The starting design is a 64-residue minibinder that lays its strands alongside those of its target, a Nocardioidaceae transcriptional regulator with an XRE-family HTH domain.

Target: MSGGSLLAYARHAAGLTQDALARLAGTSQPTLSAYERGTKSPSLAVAERIIEAAGHRLEVVPNLEFVEVPGQHGLHPFWLANQLWRLDPERAFSTVLLPGPDHHWPAPRRPYYLRDRTDRARAYELILREGSPRDLLDHIDGALLVDIWRELDLPDPIRRAWQPLIHKTLPTRRRPRATGAGSERPPGALIRLRPSERARHLRLGKDEHEDRPSS

Starting design: MYKVTYDKKTNTLTIEFANGVKFDLTFIGYKVQVIDEKPDRVIVFLVDLENPSDYSPLYILLEE

Computed backbone of the complex, before any changes:
């Protein structure tokens, strides 16, 4: 997809004319028209500014590929990705309609609330066993998959096929092994509360200056 | 045995132990997307308001 095609796509998706988008992005309609036609090329910074003014965002995504893995012992073929990916939080924690646990297609669909860990586990199990590449791409988030992996009940061939991706992607700060089992102390992502301590109010975040939001 | 409540207006998670001891956790610069309650921990999925695609869990271990 050319740079001009991306700008035109973002503009049309936003319902904007070239003149309106040019005004929002701090450029002229003739300039935007030249970018969209490809007679002129914007810098990456300029393209990003125009796309953001159209309510969109530039990002780098991996080249995802899927291979079909043959089944064995009554397990039908399933799809395996070459790498993990991320979804926007709205999609990753959305509600999806998928077939029920009986695996009939086109079976009656029911909602799976992906923000609910139990439903997410059941949906992920179903999608990994039965899903097309589109089902995988649309509903599984790589970080959530890694997080929930040990809770999934999967046939051995599927678990074995995906395990290298899960192991390769595990961030070291999530579960460092330097302290052994028991109390986990991943860097920056763990706190401990004891009922023997005094009640307290903790402020957790990026910037201490936001402790006065009402001023 | 604990109770979890979340006040969206103040972005504050309250964990109350059975003995009545309460901890209030106010998140700055993050949106609370999911609260997952387990017998020995609370897992909070925080979305960075400046970088929403980099969300990950916060583990709150509930020690006896």
């Amino acid at each position: 997809m050319s740079g001009g095609s991306l700008l035109a796509y973002a503009r049309h998706a936003a319902g904007l004319t070239q003149d309106a988008l040019a005004r929002l992005a701090g450029t002229s309609q003739p300039t935007l028209s030249a970018y969209e036609r490809g007679t002129k090329s914007p810098s990456l910074a300029v393209a990003e500014r125009i796309i953001e003014a159209a309510g969109h965002r530039l990002e780098v995504v991996p080249n995802l590929e899927f291979v079909e893995v043959p089944g064995q012992h009554g397990l039908h073929p399933f799809w395996l990705a070459n790498q993990l990916w991320r979804l926007d939080p709205e999609r990753a924690f959305s509600t999806v309609l998928l077939p029920g646990p009986d695996h009939h297609w086109p079976a009656p669909r029911r909602p799976y609330y992906l923000r609910d860990r139990t439903d997410r586990a059941r949906a992920y199990e179903l999608i990994l066993r039965e899903g097309s590449p589109r089902d995988l791409l649309d509903h599984i988030d790589g970080a959530l998959l890694v997080d929930i992996w040990r809770e999934l009940d999967l046939p051995d061939p599927i678990r074995r096929a995906w395990q290298p991706l899960i192991h390769k992607t595990l961030p070291t700060r999530r579960r460092p092994r330097a302290t052994g089992a028991g109390s986990e102390r991943p860097p920056g992502a763990l706190i401990r509360l004891r009922p023997s301590e005094r009640a307290r109010h903790l402020r957790l975040g990026k910037d201490e200056h936001e402790d006065r939001p009402s001023s | 045995m604990y109770k979890v409540t979340y006040d969206k207006k103040t972005n504050t998670l309250t964990i109350e132990f059975a003995n009545g001891v309460k901890f209030d956790l106010t998140f700055i610069g993050y949106k609370v997307q999911v609260i997952d309650e387990k017998p020995d921990r609370v897992i909070v999925f925080l979305v960075d308001l400046e970088n929403p695609s980099d969300y990950s869990p916060l583990y709150i271990l509930l020690e006896e």

Binder strand 3 pairs with the target's backbone around R200 to L204, and strand 6 with A189 to L193. Strands 4 and 5 face a helical patch that includes the target's P89, F93, R117 and L144.

Every structure and effect here comes from a computer model's assessment of the interface, and none is measured. Each mutant is built on, and compared with, the best design so far, called the template. Edits always name binder residues.

What does T26N/D48Y do? In strand 3, T26 hydrogen-bonds to the target's H201 and pairs with the backbone of L202 and L204. In strand 5, D48 forms a salt bridge with the target's K206.

Prediction: Computed binding goes down. The mutant cannot be placed reliably, so its contacts are unknown. Losing the charge opposite K206 may matter, but the effects of the two edits cannot be separated.

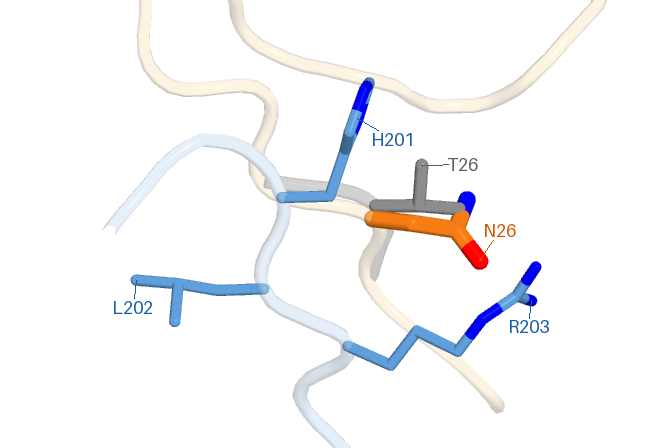
T26N beside target H201, L202 and R203, with the old side chain gray, the new one orange and target residues blue. These views use one predicted model apiece and draw its polar contacts as dashes; a bond that most other predictions lack is treated as absent in the text.

How does V47Y fare, at a strand 5 valine that rests against the target's P89?

Prediction: It lowers computed binding and leaves the pose uncertain. Tyrosine may be too bulky for the space beside the proline.

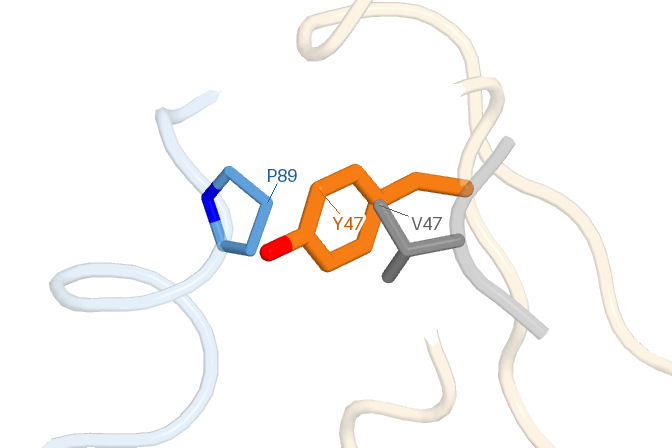
V47Y with target P89.

What about D48E, which lengthens the acid paired with the target's K206?

Prediction: Computed binding drops, with no dependable pose to inspect. Since the charge is kept, aspartate's shorter reach may be important.

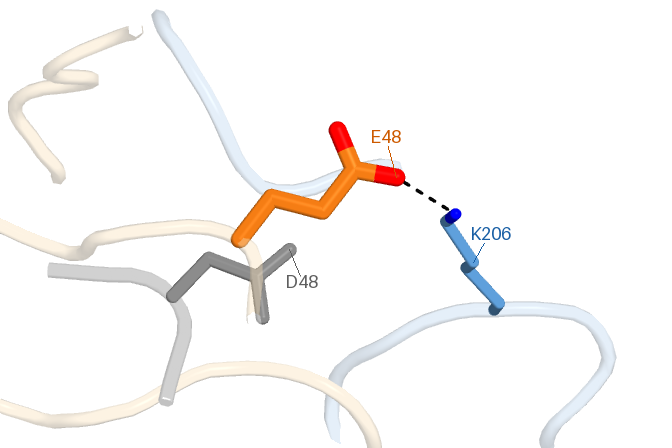
D48E with target K206.

What follows from D54Y/Y55D in strand 6? D54 only grazes the target's R86. Y55 nestles against target R86, P89, F93, D141 and L144, and makes hydrogen bonds with R86, L87 and D141.

Prediction: The pair sends computed binding down, and the arrangement is unresolved. Replacing a well-packed ring with a small acid near D141 is a plausible cause, though neither edit is tested alone.

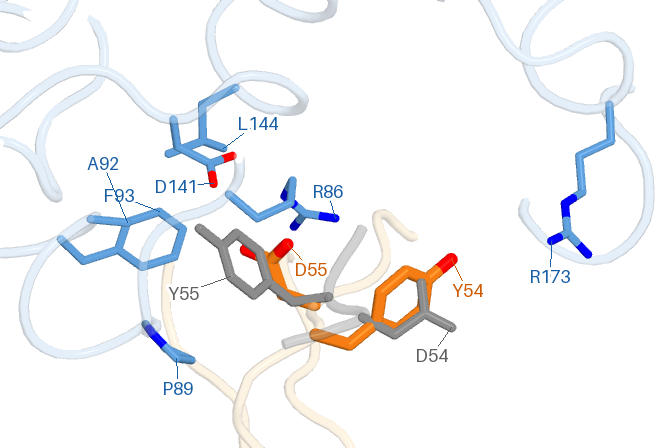
D54Y/Y55D laid onto the template's pose, near target R86, P89, F93 and D141.

What happens with F45V? This strand 5 phenylalanine lies against the target's F93, L144 and D147.

Prediction: Computed binding falls. No trustworthy pose emerges, but valine is probably too short to cover this largely hydrophobic patch.

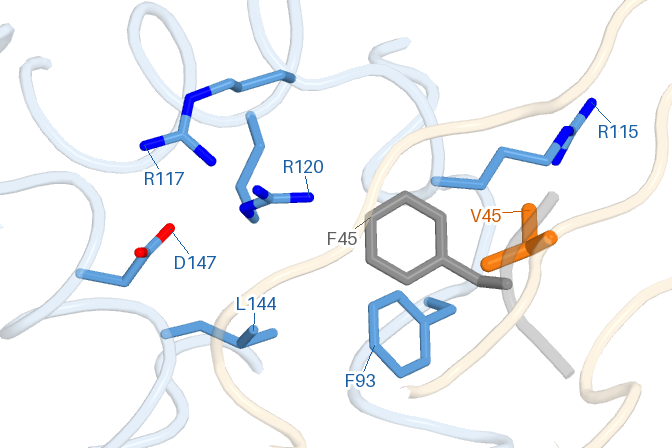
F45V facing target F93, L144 and D147.

How does F23Y compare, adding a hydroxyl to the strand 3 ring that touches the target's L193, R194, E197 and R200?

Prediction: Down goes computed binding, and the binder's placement is unclear. The site may lack room or a hydrogen-bond partner for the hydroxyl.

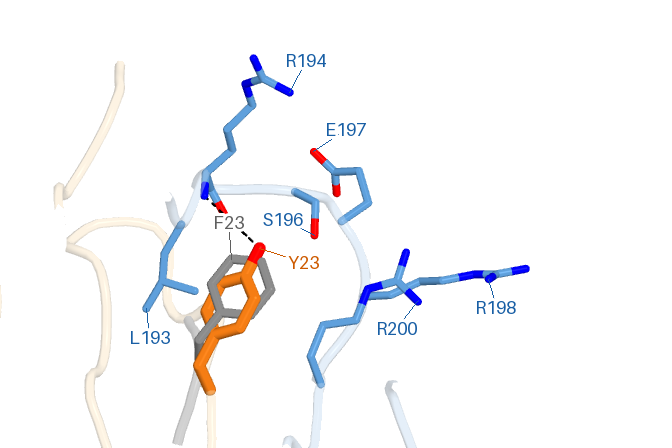
F23Y among target L193, R194, E197 and R200.

What does I28T/F45M bring? In strand 3, I28 leans on the target's R203 and pairs with the backbone of L204 and K206. The binder's F45 covers target F93, L144 and D147.

Prediction: This mutant has lower computed binding and no reliable contacts to read. Either the smaller threonine or the loss of the flat ring could reduce packing.

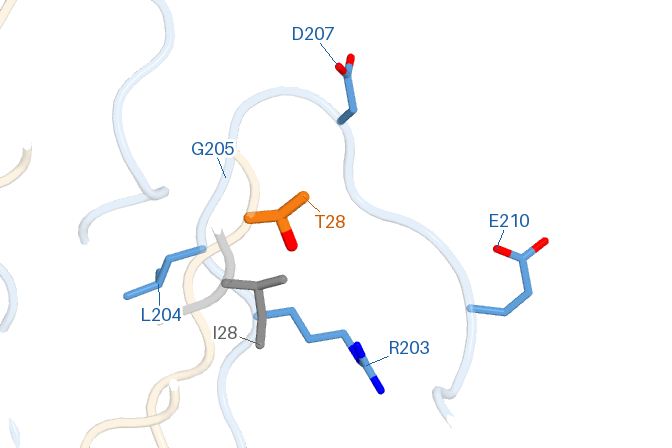
I28T near target R203, L204 and G205.

And Y55K, which puts a flexible, positive side chain where tyrosine meets the target's R86, P89, F93, D141 and L144?

Prediction: Computed binding declines, and the pose is in doubt. Lysine could in principle pair with D141, but it lacks the ring's broad surface and may be repelled by R86.

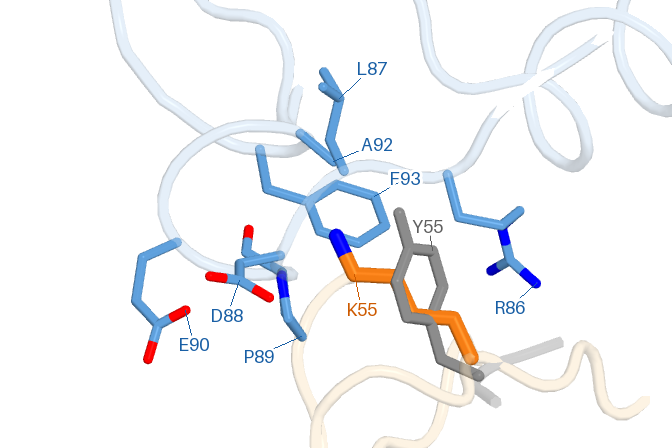
Y55K laid onto the template's pose, near target R86, P89 and F93.

What if D48W replaces the acid facing the target's K206 with a large aromatic group?

Prediction: Computed binding goes down without a settled pose. Taken with D48E, this suggests that the position suits a side chain both short and negative.

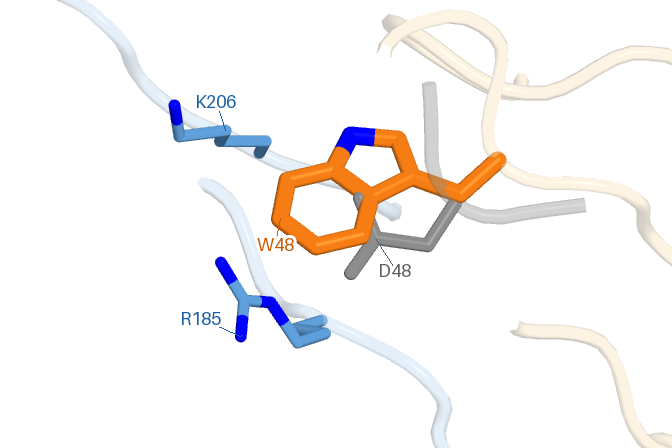
D48W with target R185 and K206.

What is the effect of K38L? In strand 4, K38 forms a salt bridge with the target's E151 and sits close to its positively charged R117.

Prediction: Computed binding goes up sharply, and this mutant becomes the template. L38 packs against R117, while the bridge to E151 disappears, as does the contact of binder Y55 with target F93. Trading charge repulsion for a snug nonpolar contact probably outweighs these losses.

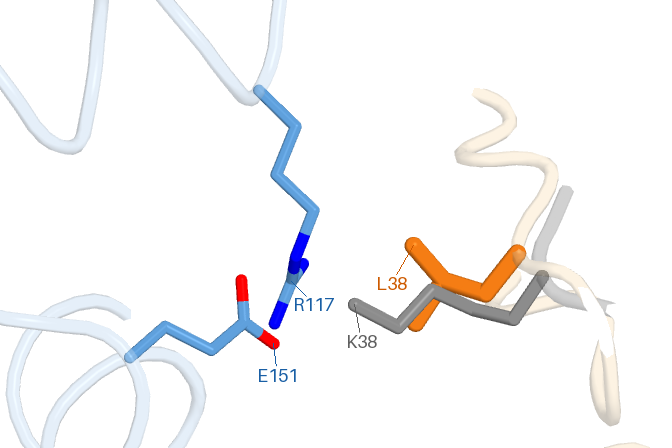
K38L with target R117 and E151.

How does E50D do? The binder's loop residue E50 forms a salt bridge with the target's K206 and lies near its like-charged E208.

Prediction: Computed binding holds about level, so the template stays. D50 keeps the bridge and avoids E208, but a salt bridge between binder K31 and target E90 is lost. These changes may offset each other.

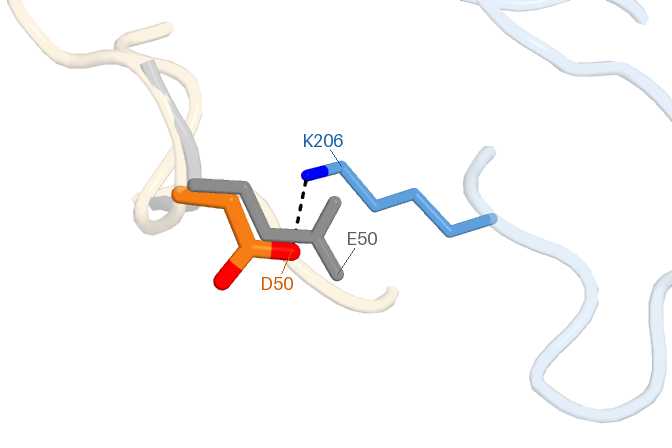
E50D with target K206.

What comes of L38F, which enlarges the leucine lying against the target's R117?

Prediction: Computed binding falls steeply. F38 still touches R117, and binder Y55 even gains packing with target F93 and L144, so the contacts do not explain the drop. Leucine's shape may fit better than a rigid ring.

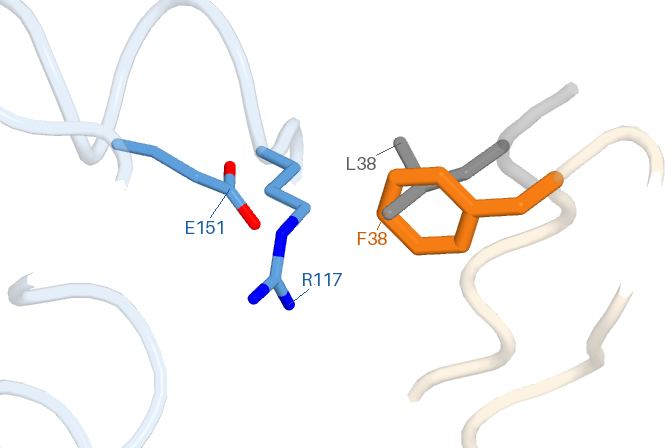
L38F with target R117 and E151.

Does Q33F change anything? In strand 4, Q33 touches the target's P89 and F93, and its backbone hydrogen-bonds to R115.

Prediction: Computed binding is essentially unchanged, and the edit is not kept. F33 retains those contacts and adds packing against target E90 and R115, while binder K31 loses its bridge to E90. The extra surface may only repay that loss.

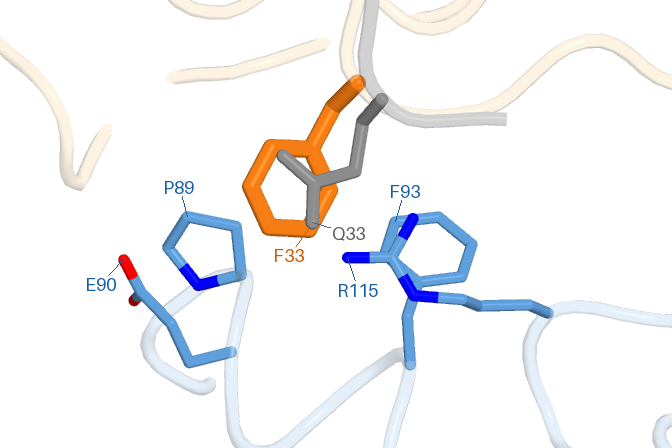
Q33F among target P89, E90, F93 and R115.

Where does K22Y/F45V lead? In strand 3, K22 pairs with the backbone of the target's R200, and in this template binder F45 contacts target F93 and L144.

Prediction: There is a large drop in computed binding, and no pose can be trusted. F45V was unfavorable alone in the starting design and probably contributes, while the share of K22Y is unknown.

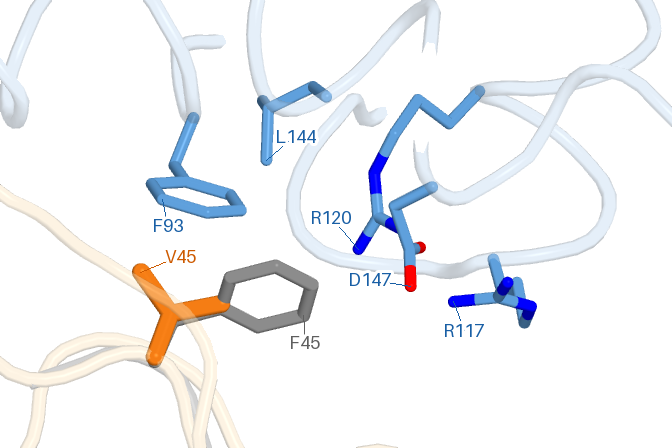
F45V laid onto the template's pose, near target F93, L144 and D147.

What about I28E/S56N? I28 lies against the target's R203 and pairs with the backbone of L204 and K206. In strand 6, S56 just brushes the target's P186.

Prediction: Computed binding rises, and both edits join K38L in the template. E28 forms a salt bridge with R203 and keeps the backbone bond to L204, though not to K206. N56 lightly touches target R86, and binder K22 loses its backbone bond to target R200. The new charge pair is a plausible reason, but neither edit is isolated.

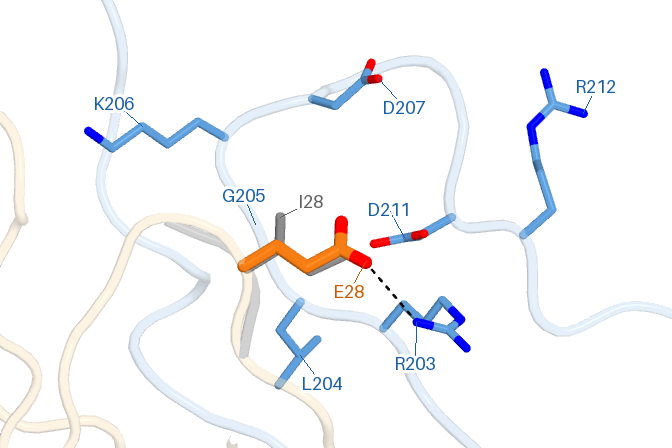
I28E near target R203, L204 and K206.

How does Y55W turn out? Here Y55 packs against the target's R86, L87, P89 and D141, with hydrogen bonds to R86, L87 and D141.

Prediction: Computed binding goes up, and the edit enters the template. W55 gives up the hydrogen bond to D141 and the packing against L87, keeps the other contacts, and reaches target A92, F93 and L144. Elsewhere, binder K22 regains its bond to target R200, and binder D48 and Y59 gain packing against target K206 and L190, respectively. The larger ring probably fills a site that aspartate and lysine cannot.

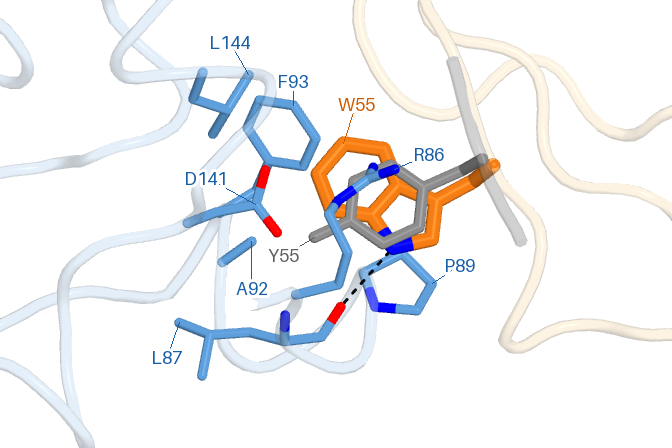
Y55W among target R86, P89, A92, F93, D141 and L144.

The best design overall carries I28E/K38L/Y55W/S56N. Its computed binding is far above that of the start, and its interface is modelled with confidence.

Final design: MYKVTYDKKTNTLTIEFANGVKFDLTFEGYKVQVIDELPDRVIVFLVDLENPSDWNPLYILLEE

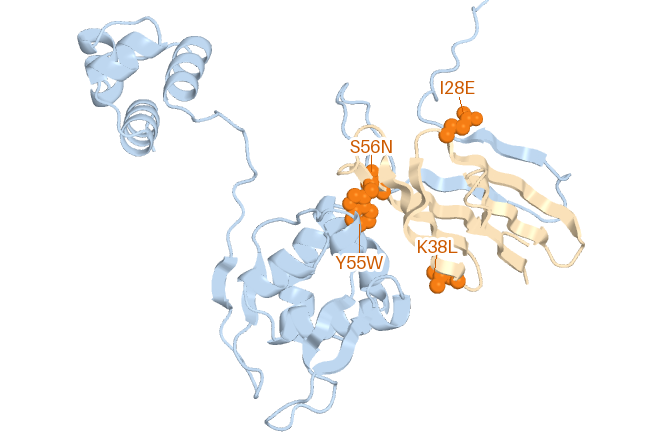
The final complex, with the target pale blue, the binder pale orange and the side chains of I28E/K38L/Y55W/S56N as orange spheres.

Against this target, the predictions favor a binder whose strands 3 and 6 pair with the target's backbone and whose side chains closely fit the helical patch. On the binder, they favor a large aromatic at 55, with tryptophan the best tried, leucine at 38 against target R117, phenylalanine at 23 and 45, and a compact valine at 47. They also favor aspartate at 48 opposite target K206 and, less certainly, glutamate at 28 opposite target R203, tested only alongside N56. Binder positions 33 and 50 tolerate the edits tried. The predictions argue against lysine or phenylalanine at 38, a charge at 55, removing the ring at 45, tyrosine at 23 or 47, and a larger side chain at 48.